The target is a DUF2087 domain-containing protein from Actinomycetes.

Target sequence: MTGGDDLRPFVHDGRLRSLPARQARRRAVLEHVAASFEPGAVYPERVVNEVLAAWCDGGEADHVAVRRYLVDGGLLARSGGLYARDAALLPGPDAAQRHVRAMGLD

Starting binder sequence: SESRTVTVPGRRFIVFILPPRPDDPDAVDRRLDAADRGEFVARISGPKDGPIRLRLKVPGQPERTLTAANQPRAAAVDLPPDADTLTVTVERA

Nothing here was tested at the bench: all structures and all effects on binding are computed predictions.

## Variant 1: Q71→R

The binder's loop residue Q71 hydrogen-bonds to the target's H32 and rests against its W55. With arginine there, predicted binding is essentially unchanged, and the parent sequence stays. R71 keeps the W55 contact and bonds to the backbone of H32, apparently trading one hydrogen bond for another.

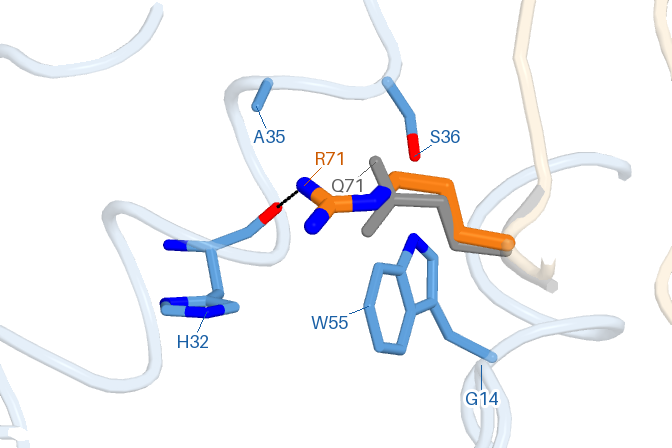
Q71→R near the target's G14, H32, A35, S36 and W55, with the old side chain gray, the new one orange and target residues blue. Only one of the repeated predictions is pictured each time, with dashes for its possible hydrogen bonds; a bond that most other predictions lack is treated as absent in the text.

## Variant 2: L18→M

L18, in the binder's second strand, only grazes the target's A54. Methionine leaves the design about level by the score and is not adopted. M18 makes no lasting contact with the target, so the flexible side chain probably has little to add or lose.

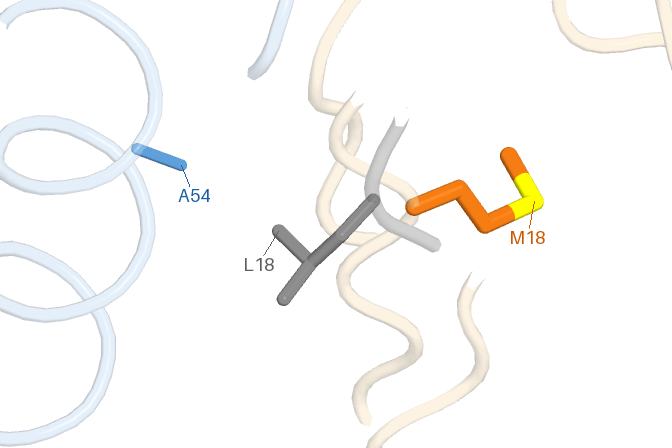
L18→M beside the target's A54.

## Variant 3: L18→Y

The same leucine, at the edge of the target's A54, now becomes tyrosine. This variant is predicted to bind better and becomes the parent sequence. Y18 lies against A54, and its broad ring plausibly covers a small nonpolar surface that leucine and methionine hardly reach.

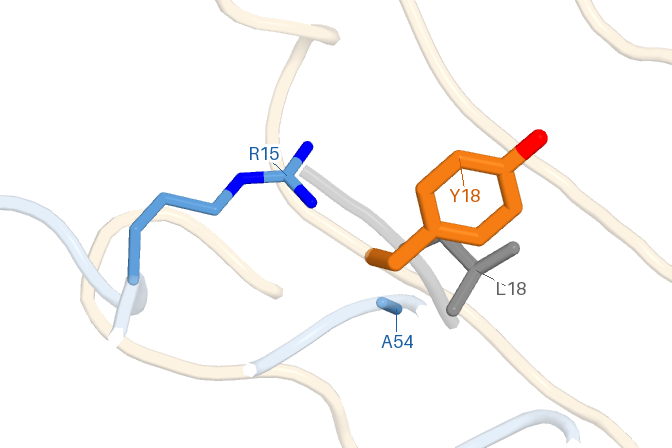
L18→Y with the target's R15 and A54.

## Variant 4: R73→E

R73, in the binder's seventh strand, brushes the target's S36. Reversing its charge is predicted to impair binding severely, and arginine stays. E73 makes the same faint contact, so the contacts do not explain the loss. A new negative charge may be unwelcome near a target surface that already carries acidic residues.

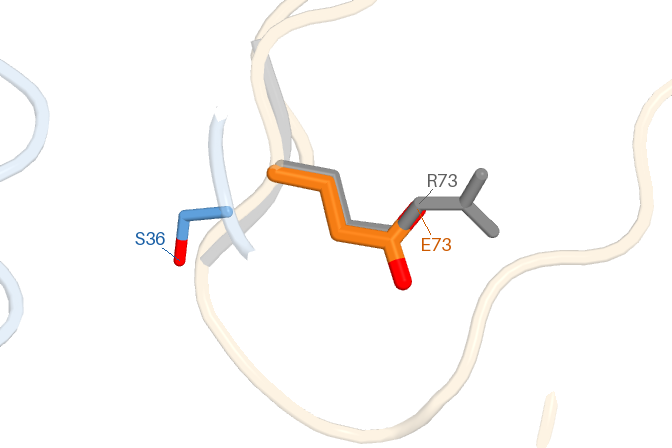
R73→E beside the target's S36.

## Variant 5: F16→Y + P19→I

The binder's F16, in the second strand, sits against the target's E50 and V51, while the backbone of loop residue P19 hydrogen-bonds to the target's R15. The double mutant is expected to be a much weaker binder and is discarded.

Y16 only skims E50, and I19 only skims the target's A54. The binder shifts, losing its R12 bond to the target's V42 backbone, its I14 contact with the target's V47 and its R64 salt bridge to the target's E38. A hydroxyl on a packed ring or the loss of a rigid proline could be responsible, but the two cannot be separated.

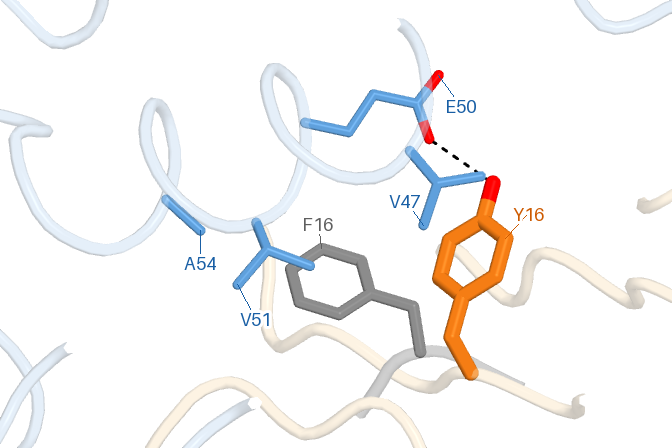
F16→Y with the target's V47, E50, V51 and A54.

## Variant 6: V41→T

V41, in the binder's fourth strand, lightly contacts the target's V47. Threonine is inferior by the score, so valine remains. T41 instead grazes the target's R46 and E50. The two side chains have similar shapes, which suggests that replacing a methyl with a hydroxyl is costly at this site.

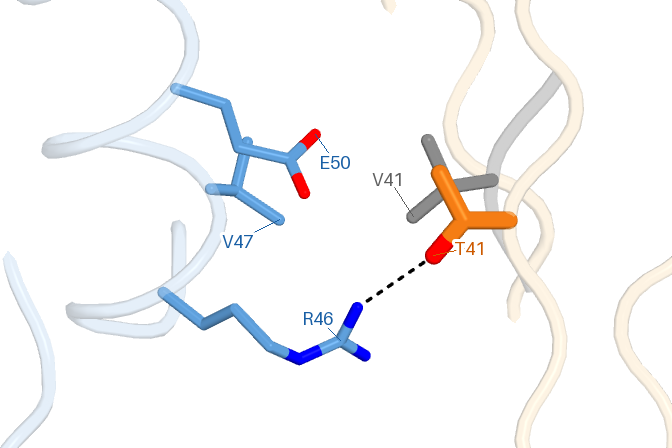
V41→T with the target's R46, V47 and E50.

## Variant 7: Q71→R

In the parent sequence, which now carries Y18, the binder's Q71 rests against the target's W55 without a bond to its H32. Here arginine is predicted to improve binding and is carried forward.

R71 hydrogen-bonds to H32 and lies along the target's A35 and W55, although the binder's N70 loses a backbone bond to the target's G14. The contrast with variant 1 may arise because arginine now supplies a missing hydrogen bond, whereas earlier it merely replaced one.

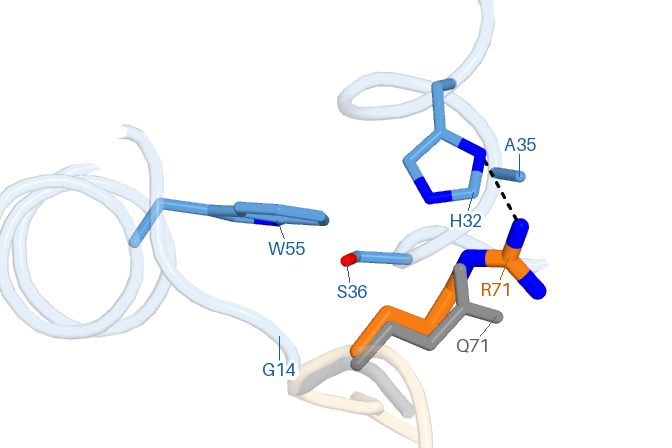
Q71→R among the target's G14, H32, A35, S36 and W55.

## Variant 8: V41→T + K48→R

The binder's V41 is in slight contact with the target's R46 and V47, and its loop residue K48 has no stable partner on the target. The pair is predicted to bind far more weakly, and neither mutation is kept.

T41 just reaches the target's E50, and R48 remains unengaged. The binder's N70 regains its bond to the target's G14, but its F16 leaves the target's A54, and its P20 and P22 leave the target's R15. Variant 6 makes threonine the likelier cause.

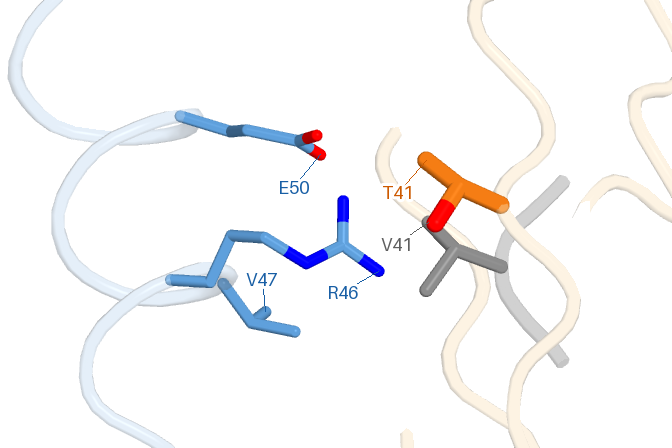
V41→T beside the target's R46, V47 and E50.

## Variant 9: K48→R

The binder's K48, which has no persistent target contact, is now mutated alone. Predicted binding hardly moves, and the parent sequence is retained. R48 finds no partner either, though the binder's P19 gains contact with the target's R15. Exchanging positive side chains here seems harmless, which strengthens the case against T41.

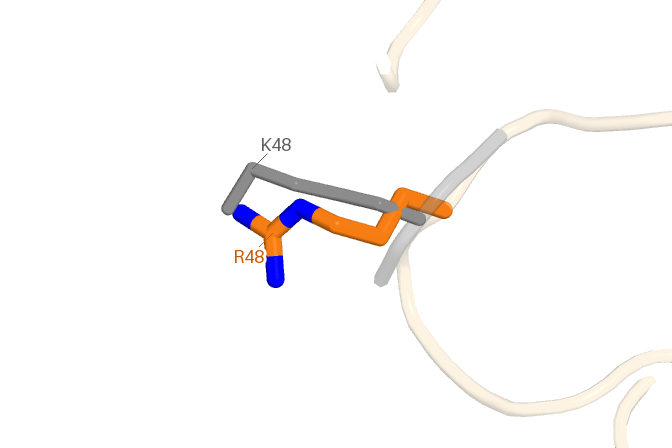
K48→R, with no target residue near enough to draw.

## Variant 10: Y18→L + K48→R

In the current parent sequence, Y18 lightly touches the target's R15 and A54, while K48 holds no steady contact. This combination is far inferior by the score and is dropped.

L18 grazes only A54, and R48 forms a salt bridge with the target's D13. Amid other rearrangements, the binder's F16 loses A54, its P19 loses the bond to R15, and its R71 loses the bond to the target's H32. Since K48→R alone is neutral, removing tyrosine probably does the damage, and the new salt bridge does not compensate.

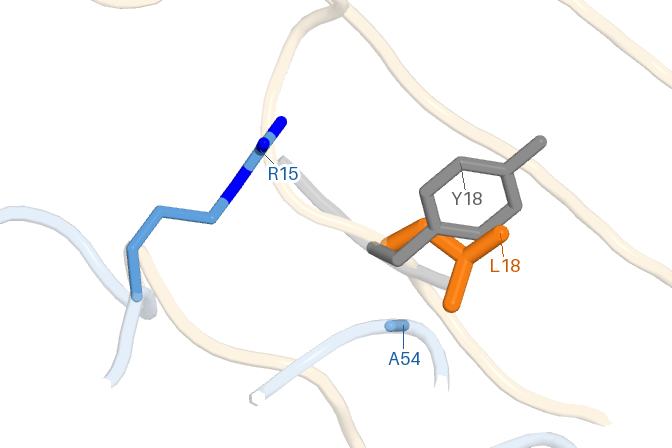
Y18→L with the target's R15 and A54.

## Variant 11: F16→P

The binder's F16 covers the target's E50, V51 and A54. Proline is predicted to bind much worse, so phenylalanine stays.

P16 has no lasting target contact. Despite gains elsewhere, the binder's R12 releases the target's V42, and its P20 and P22 release the target's R15. Proline removes both the aromatic ring and a backbone NH, so it likely harms the packing and the strand together.

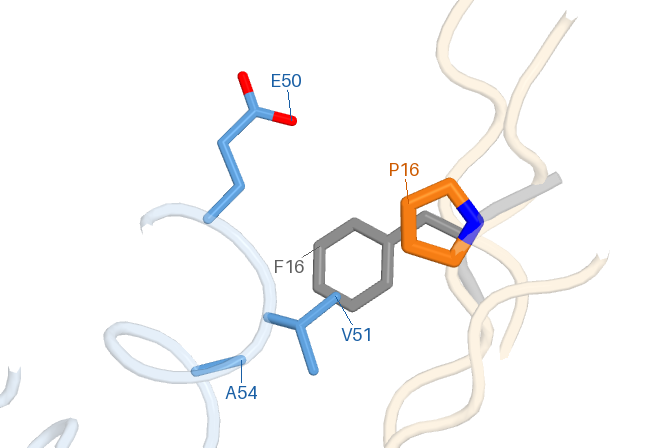
F16→P facing the target's E50, V51 and A54.

## Variant 12: A74→L

A74, in the binder's seventh strand, makes backbone hydrogen bonds to the target's S36 and Y43 and nestles against the Y43 ring. The leucine variant is expected to be a far weaker binder and is set aside.

L74 keeps the S36 bond and reaches the target's F37, Y43, V47 and V51, but the bond to Y43 disappears, as does the binder's P22 contact with the target's R15. The extra bulk probably prevents the strand from seating closely, even though it touches more residues.

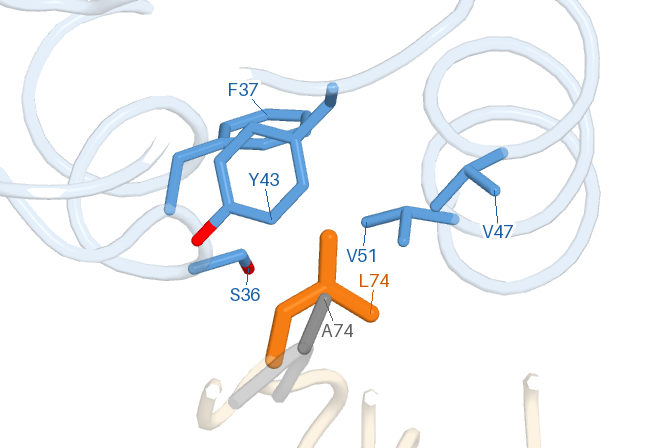
A74→L among the target's S36, F37, Y43, V47 and V51.

## Variant 13: N70→G

The binder's loop residue N70 makes glancing contact with the target's G14, H32 and W55. Glycine is predicted to impair binding sharply and is not retained.

G70 gains a backbone bond to G14, but the binder's R12, F16 and P19 lose their links to the target's V42, A54 and R15, respectively. Glycine may loosen the loop that presents the binder's R71 and P72.

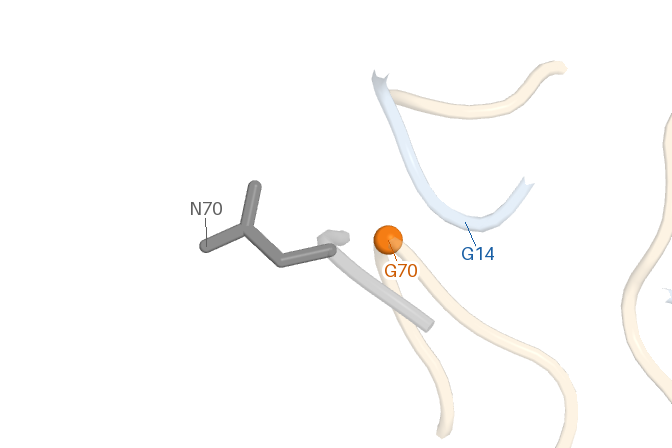
N70→G beside the target's G14.

## Variant 14: F40→R

F40 lies in a binder loop and has no regular contact with the target. By the score, arginine is greatly inferior, and the parent sequence stands.

R40 also makes no stable contact. The binder's N70 regains the target's G14, while its R12 loses the target's V42 and its P19 and P22 lose the target's R15. The effect looks indirect, perhaps because phenylalanine supports the binder's own fold.

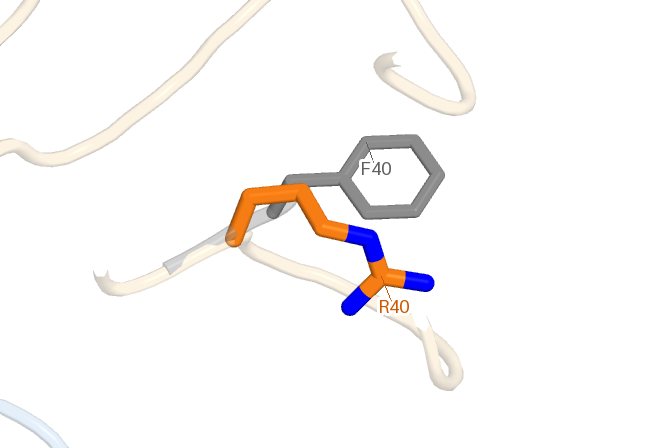
F40→R, with no target residue close enough to show.

## Variant 15: P9→N

P9, in the loop before the binder's second strand, does not engage the target. Asparagine is predicted to bind far worse, so proline is kept.

N9 stays disengaged, yet the binder's P19, P20 and P22 lose their hold on the target's R15, and its R21 approaches that like charge. Local contacts offer no explanation, though proline may help to set the strand's course.

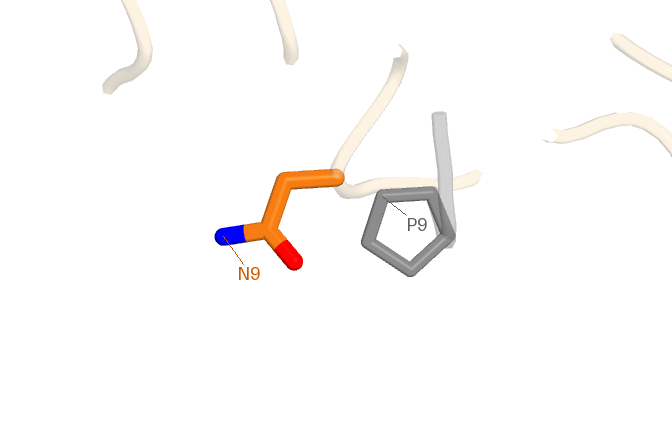
P9→N, with no target residue within drawing range.

## Variant 16: V41→T

The binder's V41, which skims the target's R46 and V47, is mutated alone in the parent sequence containing Y18 and R71. The variant is predicted to bind much more weakly and is discarded.

T41 only brushes the target's E50. The binder's R37 nears the target's similarly charged R46, and its R12, F16 and P20 all lose contacts. Threonine alone can therefore account for variant 8, and all three variants containing it suggest a preference for a nonpolar side chain.

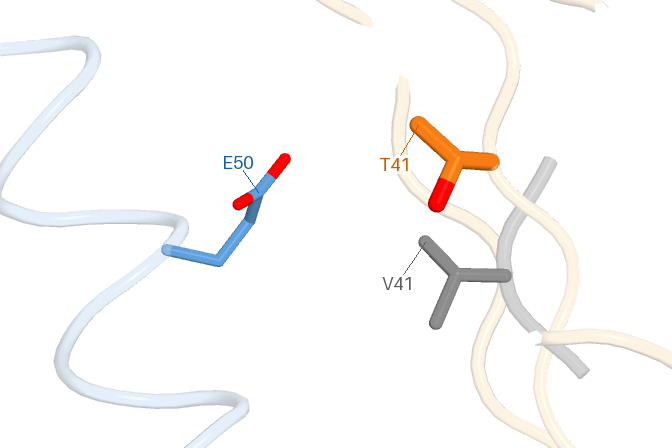
V41→T near the target's E50, with the old binder superimposed on the new pose.

## Variant 17: K48→R + D49→S

Neither K48 nor D49, neighbors in a binder loop, has a stable contact with the target. The double mutant is predicted to bind more tightly and becomes the parent sequence.

Neither new residue engages the target, and the binder's F16 loses the target's A54, so contacts do not explain the gain. Because K48→R alone is neutral, D49→S probably matters, perhaps by removing a negative charge or reshaping the loop, though it is never tried without R48.

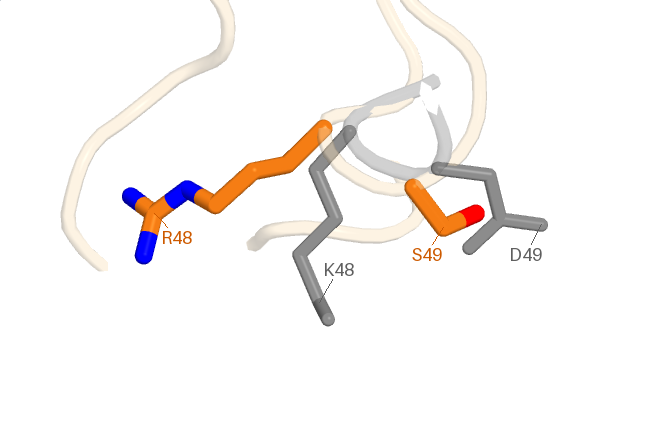
K48→R + D49→S, with no target residue near enough to appear.

## The resulting design

The best design overall carries L18→Y + K48→R + D49→S + Q71→R. It is predicted to bind far better than the starting sequence, and its interface is modelled with confidence.

Final binder sequence: SESRTVTVPGRRFIVFIYPPRPDDPDAVDRRLDAADRGEFVARISGPRSGPIRLRLKVPGQPERTLTAANRPRAAAVDLPPDADTLTVTVERA

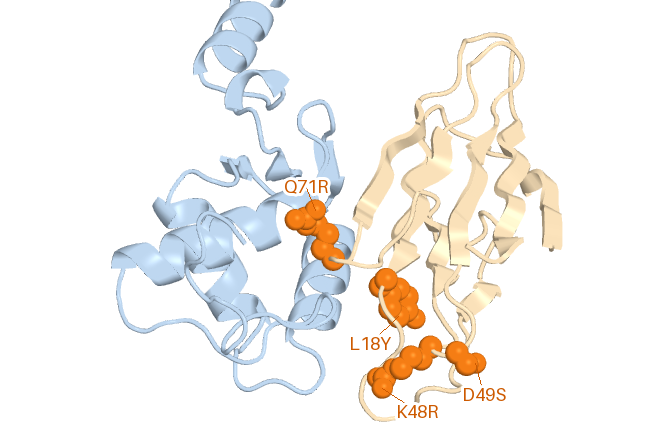
The final complex, with the target pale blue, the binder pale orange and side chains that differ from the start as orange spheres.

## What the target favors

The predictions favor nonpolar cover for the target's helix from V47 to A54, with I14 and F16 on the binder, tyrosine at 18 and valine at 41. Against the target's H32, A35, S36 and W55, they favor a long hydrogen-bond donor, R71, once Y18 is present. The binder's P72 and small A74 let its backbone bond to the target's S36, with A74 also reaching Y43.

Around these positions, the binder's P19, P20 and P22 hold the target's R15, and its R12 bonds to the target's V42 backbone. Its R21, E39, R43 and R64 form salt bridges with the target's D57, R46, E50 and E38, respectively, although none of these four is tested by mutation.

On the binder, the predictions argue against bulk at 74, threonine at 41, proline at 16, glycine at 70 and a negative charge at 73. They also favor keeping P9 and F40 and adopting the R48 and S49 pair, none of which steadily touches the target.